An exposed glutamate stood out on one helix of the target, with small and hydrophobic side chains on one side of it and two arginines on the other. The target was a four helix bundle protein from the Bacteroidota/Chlorobiota group, possibly one domain of a longer chain, and the binder was a 122-residue nanobody. All structures and binding effects here were computed, and none should be taken as an experimental finding.

Target sequence: MDFREARELFEELSRTRQQELLADLIESAVRYARIRANWYLADPEGRREMEELRTRAHNALIDNFNILARNMRKEGEDIGWWQRLGQNRQRIGDFACYIHCILGLKAG

Starting nanobody: EVQLQASGGGLVQAGGSLRLSCAASGSGFTIRSMAWYRQSPGKERELVAKSRIIYSKYADSVKGRFTISNDAAKNTVDLQMNSLKPEDTAVYYCNAGFYDDRGLSDYAYSVWGQGTQVTVSS

The two are predicted to dock like this:
Amino acid sequence: MDFREARELFEELSRTRQQELLADLIESAVRYARIRANWYLADPEGRREMEELRTRAHNALIDNFNILARNMRKEGEDIGWWQRLGQNRQRIGDFACYIHCILGLKAG
Amino acid sequence: EVQLQASGGGLVQAGGSLRLSCAASGSGFTIRSMAWYRQSPGKERELVAKSRIIYSKYADSVKGRFTISNDAAKNTVDLQMNSLKPEDTAVYYCNAGFYDDRGLSDYAYSVWGQGTQVTVSS
Repeated sequence: MDFREARELFEELSRTRQQELLADLIESAVRYARIRANWYLADPEGRREMEELRTRAHNALIDNFNILARNMRKEGEDIGWWQRLGQNRQRIGDFACYIHCILGLKAG
Repeated sequence: EVQLQASGGGLVQAGGSLRLSCAASGSGFTIRSMAWYRQSPGKERELVAKSRIIYSKYADSVKGRFTISNDAAKNTVDLQMNSLKPEDTAVYYCNAGFYDDRGLSDYAYSVWGQGTQVTVSS
């Protein structure tokens, strides 16, 4: 996934009527992106210490994607964005980091 | 640790306007959400407005009159209060949820600022 693809996907997703669920997803995406960035900056011991936290954040992110997609489908909204992510753990994680970038949030 | 400083309260006539400001200071954290609450004597503290990254929520009694806005570069959140009514009289408190940049804590943690008095006269 490249930045252009991620920006287009995020713009599509941002039009959902499910704004509270989208906000929940974005919070988990920003949290995951920040934890992943700190994990990459850490030495091997720091990475081991953060591994459980990173995995939990990744799982919570995936859960929020699934919740949003299910509710959009229930309300008759298009969920092609979810199919394009392919429920792929790595792509979902990469998209979260792009969301952080798109929103212009400061790295900590 | 993060500390919050609220300002902008005061005495105004009904129909007037005030702008509250809440500034976060400290290091090692990024603000995730900011909110304004208010408390009148003998009542419970109530949510007035909350700003999340892409979503703002308002109490029904202030919708259309109050606007919450963020400045992420300055780590501030402001509450623009227009068409003020005597029933808006309260101590206003800001609250911020934050990310721990070290990734060692859950972001359920939040911090409260000191209150600022808003008094709306008839």

Residues were numbered sequentially along each chain, without an antibody numbering scheme. Each mutant was compared with the baseline, the best design up to that point. The first baseline was the starting nanobody, which could not be placed reliably on the target.

Were the binder to take on S105F in CDR3, the predicted result would be a loss of binding. Neither the serine nor the bulkier phenylalanine version settled into a dependable pose, so no contact could explain the decline.

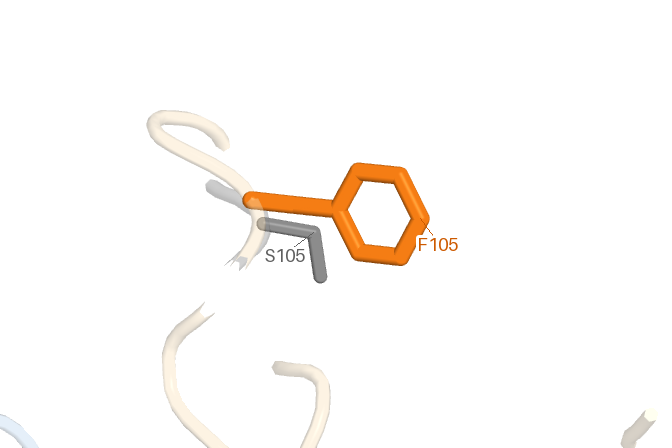
S105F, with no target residue near enough to draw; close-ups show the old side chain in gray, the new in orange and target residues in blue. These views use one predicted model apiece and draw its polar contacts as dashes; some don't hold up in repeat predictions, and the text doesn't count them.

R52K in CDR2, together with L104V in CDR3, seemed to hurt predicted binding. The pair kept a positive charge and shortened a hydrophobic side chain, but the pose stayed uncertain and the blame could not be divided.

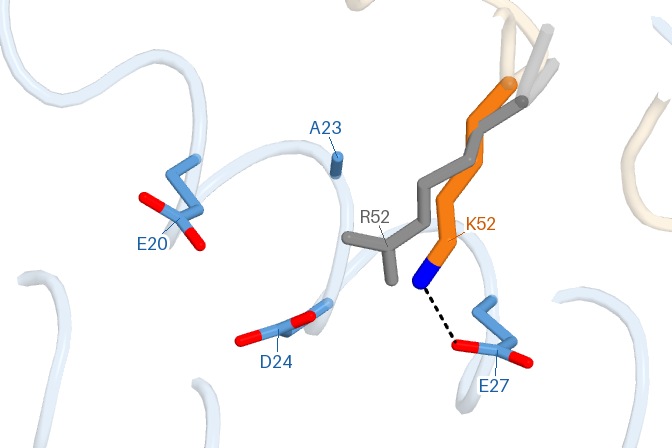
R52K with target Glu20, Ala23, Asp24 and Glu27.

Following I54V in CDR2 and G103K in CDR3, the modelled complex was more stable. A credible pose appeared, with binder Val54 resting against target Leu22, Ala23 and Ile26, a hydrophobic patch suited to a compact nonpolar side chain. Binder Lys103 only grazed target Arg31 and Leu53. Neither substitution could be credited alone, and both entered the baseline.

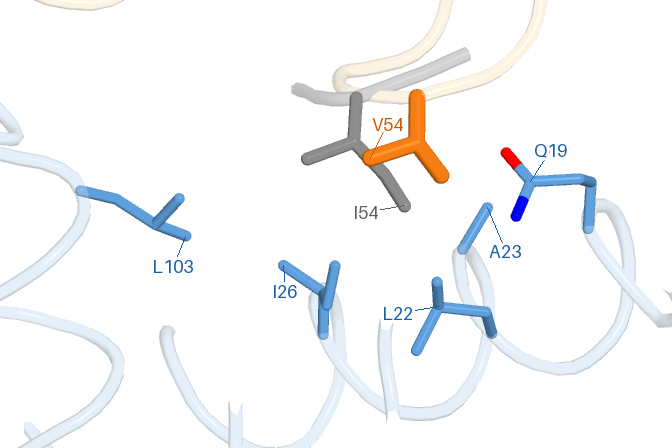
I54V with target Gln19, Leu22, Ala23, Ile26 and Leu103.

Following V54L, the complex showed impaired binding in the model. Valine's fit against target Leu22, Ala23 and Ile26 gave way to an uncertain pose. Leucine reaches further and branches later, a change this particular baseline apparently could not absorb, so Val54 stayed.

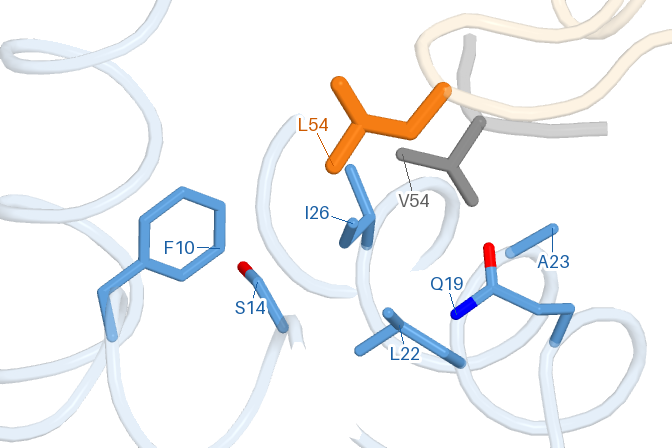
V54L with target residues including Leu22, Ala23 and Ile26.

For L104V alone, predicted affinity came out roughly flat. Leucine had lain against target Glu52 and Leu53, whereas valine met Leu53 and Arg56 and made a backbone hydrogen bond to Arg56. Elsewhere, binder Tyr55 gained a hydrogen bond to target Glu20, and binder Ala72 reached target Leu105. Hydrogen bonds from binder Thr30 to target Arg34 and from binder Tyr99 to target Glu27 disappeared. Gains and losses may have cancelled, and the baseline stood.

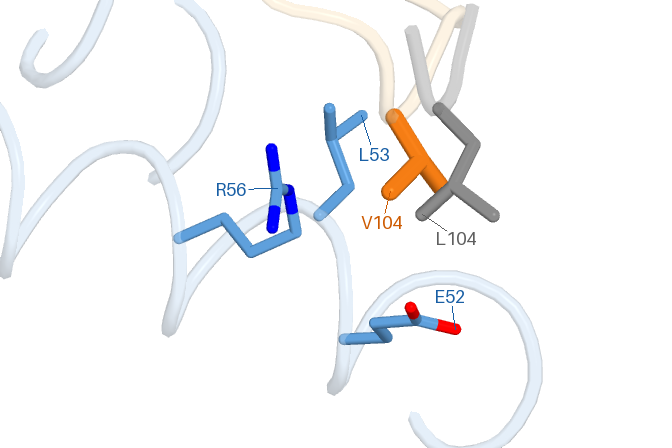
L104V with target Glu52, Leu53 and Arg56.

Against the target, S27K in CDR1 with L104F made for an essentially unchanged binder in the predictions. Binder position 27 had no lasting target contact as serine or lysine. Phe104 left target Glu52 and spread over Arg31, Leu53, Arg56 and Ala57, with a backbone hydrogen bond to Arg56. There was evidently room for a ring, but the broader contact brought this pair no advantage, and it was not kept.

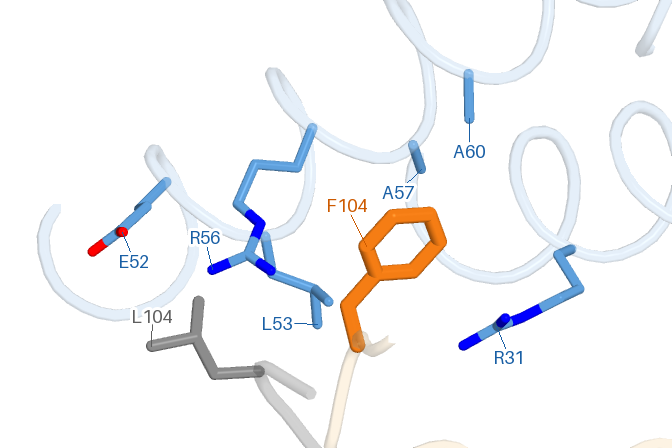
L104F with target Arg31, Glu52, Leu53, Arg56, Ala57 and Ala60.

With D100Q in CDR3, the expected result was little change in binding. Aspartate had only brushed target Arg31, while glutamine formed a backbone hydrogen bond to it, a kind of bond that needs no particular side chain. The bond from binder Thr30 to target Arg34 was lost, perhaps offsetting the gain. Asp100 remained.

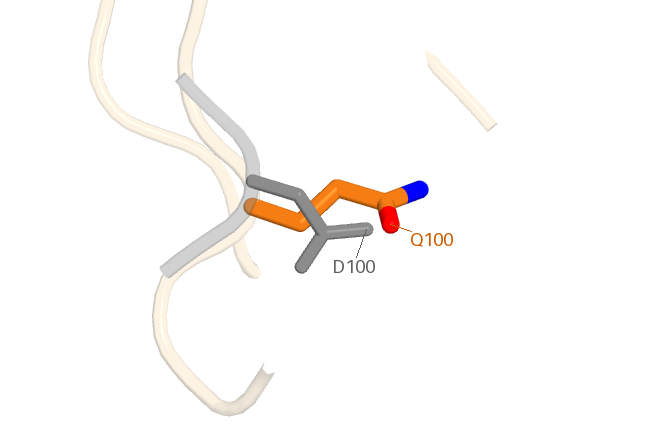
D100Q, with no target residue near enough to draw.

L104G appeared to weaken binding in the model. The leucine's contacts with target Glu52 and Leu53 went, and the pose became unreliable. Since valine and phenylalanine had been tolerated on this baseline, the position probably needed some nonpolar bulk, although glycine may also have loosened the loop. Leu104 was retained.

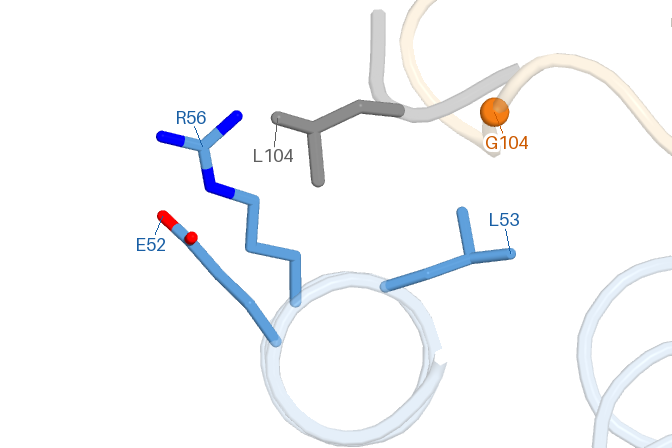
L104G with target Glu52, Leu53 and Arg56.

After Y109E in CDR3, the complex was predicted to be more stable. Neither side chain held a steady contact with the target, but binder Leu104 now also leaned on target Arg56. The benefit was presumably indirect, through loop shape or overall charge. Glu109 joined the baseline.

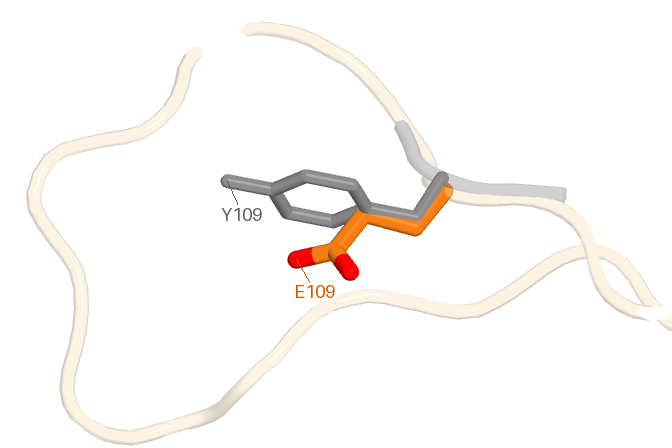
Y109E, with no target residue near enough to draw.

Following R52Y, the complex showed greatly impaired binding in the model. Binder Arg52 had formed salt bridges with target Asp24 and Glu27, rested on Ala23 and hydrogen-bonded to its backbone. With tyrosine, no trustworthy pose remained. A neutral ring cannot pair with two carboxylates as arginine does, which likely explained the drop. The mutant was discarded.

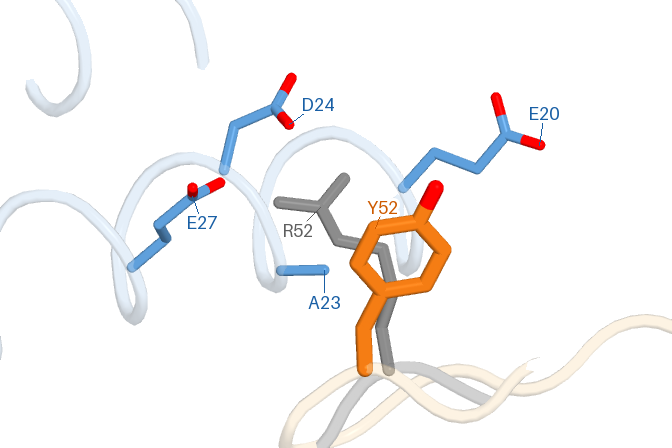
R52Y with target Glu20, Ala23, Asp24 and Glu27.

For G97E in CDR3, predicted affinity went up. Position 97 had no persistent target contact before or after. Binder Arg52 actually lost its hydrogen bond to the backbone of target Ala23, and binder Asp101 its salt bridge with target Arg34, so the contacts did not explain the gain. Replacing glycine may have steadied the loop, and Glu97 was carried forward.

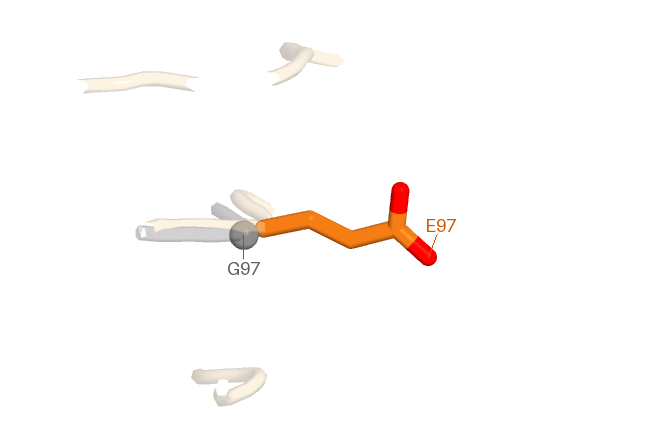
G97E, with no target residue near enough to draw.

R52L with V54L made for a far worse binder in the predictions. Arginine's salt bridges to target Asp24 and Glu27 and valine's contacts with Leu22 and Ala23 vanished along with any reliable pose. A leucine beside two acids was a plausible cause, but the two substitutions were not separated here. Neither was kept.

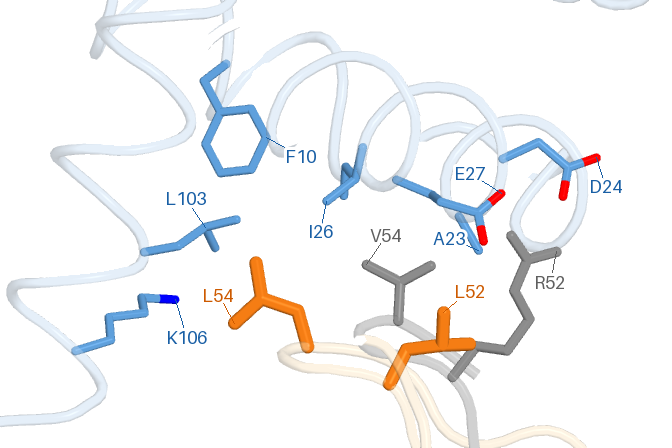
R52L and V54L with target residues including Ala23, Asp24, Ile26 and Glu27.

Were the binder to take on R52N and L104Q, the computed result would be a large loss of binding. The pose again became uncertain. Asparagine lacked the reach and charge to bridge target Asp24 and Glu27, while glutamine put a polar group where leucine had covered target Glu52, Leu53 and Arg56. Either could have contributed, and the baseline was unchanged.

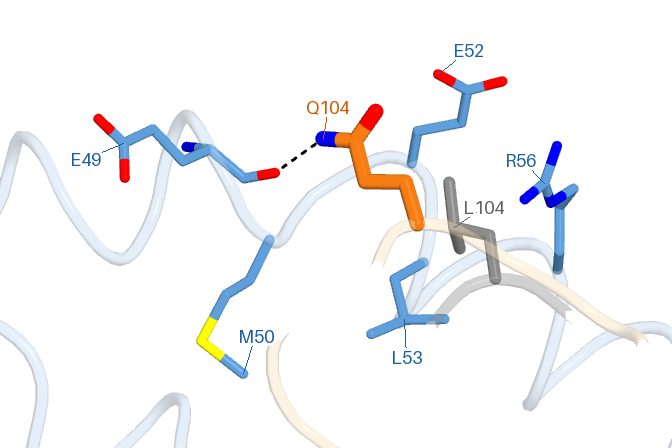
L104Q with target Glu49, Met50, Glu52, Leu53 and Arg56.

R102A in CDR3 seemed to hurt predicted binding severely. Arginine and alanine both made only glancing contact with target Leu53, so the contacts offered no explanation. The long polar side chain may have supported the loop itself, and Arg102 stayed.

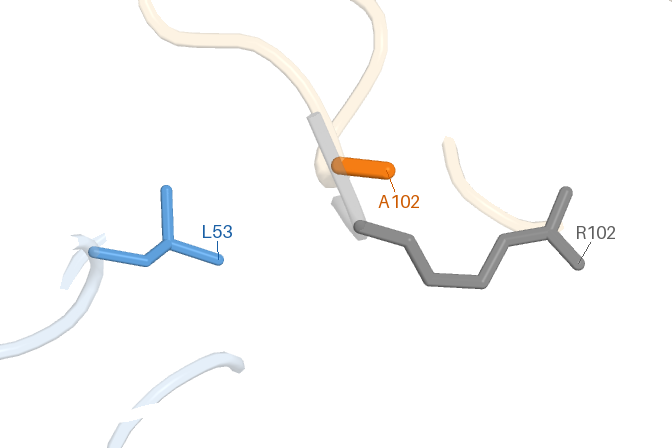
R102A with target Leu53.

Following Y99L in CDR3, the modelled complex was more stable. Tyrosine had hydrogen-bonded to target Glu27 and lain against Glu27 and Arg31. Leucine gave up the bond but still touched both, and binder Asp100 gained a backbone hydrogen bond to Arg31. The smaller side chain may have fitted the aliphatic stems of these charged residues and let the loop settle. Leu99 entered the baseline.

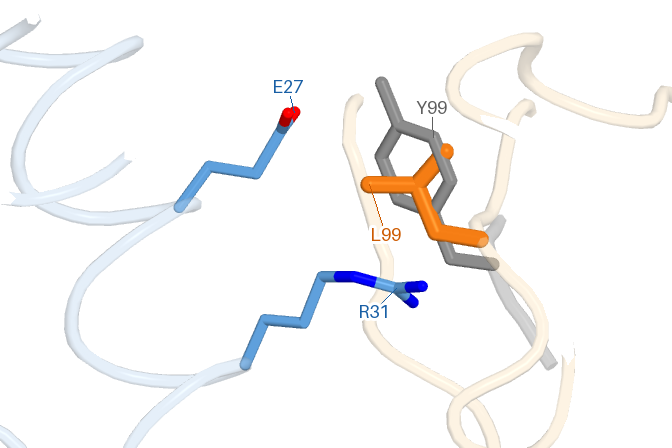
Y99L with target Glu27 and Arg31.

After L99M with R102E, the complex showed about the same computed binding. Methionine kept the contact with target Arg31 but lost Glu27, and Glu102 skimmed target Leu53 as arginine had. Positive charge at binder position 102 thus looked dispensable, at least alongside Met99, and the alanine result may have reflected lost length or polarity. The pair was not adopted.

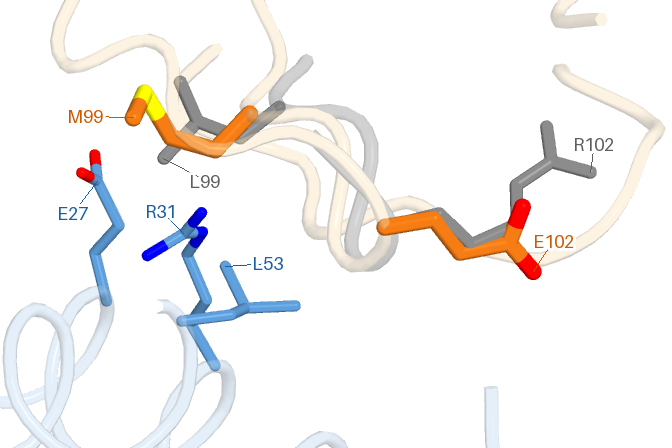
L99M and R102E with target Glu27, Arg31 and Leu53.

For V54L on this baseline, predicted affinity stayed about level. Leucine traded valine's contacts with target Leu22 and Ala23 for one with Ile26, and binder Tyr55 lost its contact with Ala23. The same substitution had earlier cost the pose, so its effect depended on the background, perhaps because the improved CDR3 now helped hold the binder in place. Val54 was kept.

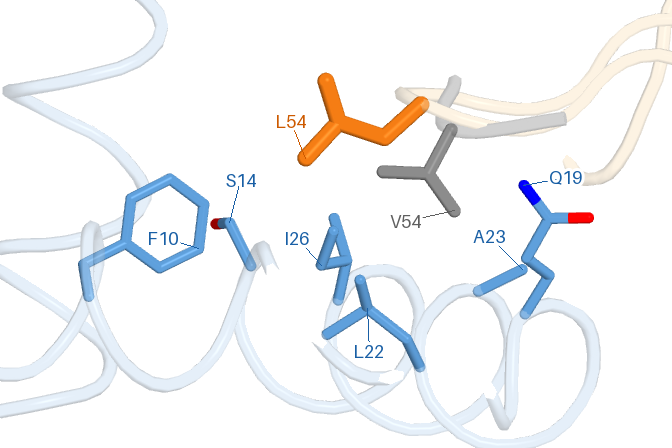
V54L with target Phe10, Ser14, Gln19, Leu22, Ala23 and Ile26.

The best design overall carried I54V, G97E, Y99L, G103K and Y109E. It was predicted to bind far better than the starting nanobody, with a confidently modelled interface.

Final nanobody: EVQLQASGGGLVQAGGSLRLSCAASGSGFTIRSMAWYRQSPGKERELVAKSRIVYSKYADSVKGRFTISNDAAKNTVDLQMNSLKPEDTAVYYCNAEFLDDRKLSDYAESVWGQGTQVTVSS

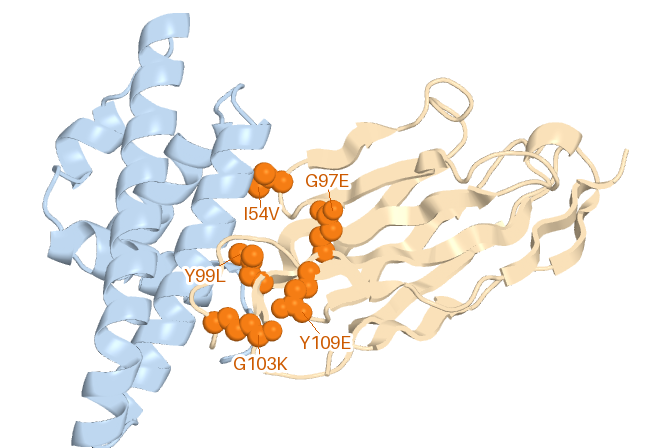
The final complex, with the target in pale blue, the binder in pale orange and side chains that differ from the start as orange spheres.

Taken together, the predictions favored arginine at binder position 52, bridging target Asp24 and Glu27, with binder Arg32 also pairing with Glu27. Every mutant that replaced Arg52 fared worse, though only tyrosine was tried alone. Beside it, the target's hydrophobic patch took aliphatic side chains, with binder Ile53 on Ile26 and Leu103, and compact Val54 on Leu22 and Ala23. Binder Tyr55 covered target Gln19, Glu20 and Ala23.

Target Arg31 was met by a salt bridge from binder Asp101, backbone hydrogen bonds from Asp100 and Lys103, and nonpolar contact from Leu99, which was preferred to tyrosine. Target Arg34 took hydrogen bonds from binder Thr30 and the backbone of Phe29. Near target Leu53 and Arg56, binder position 104 suited a hydrophobic side chain of leucine's size, with some latitude. Away from direct contact, the predictions favored glutamate at binder positions 97 and 109. They argued against giving up Arg52, cutting position 104 to glycine or position 102 to alanine, and assuming that extra contacts alone would make a better design.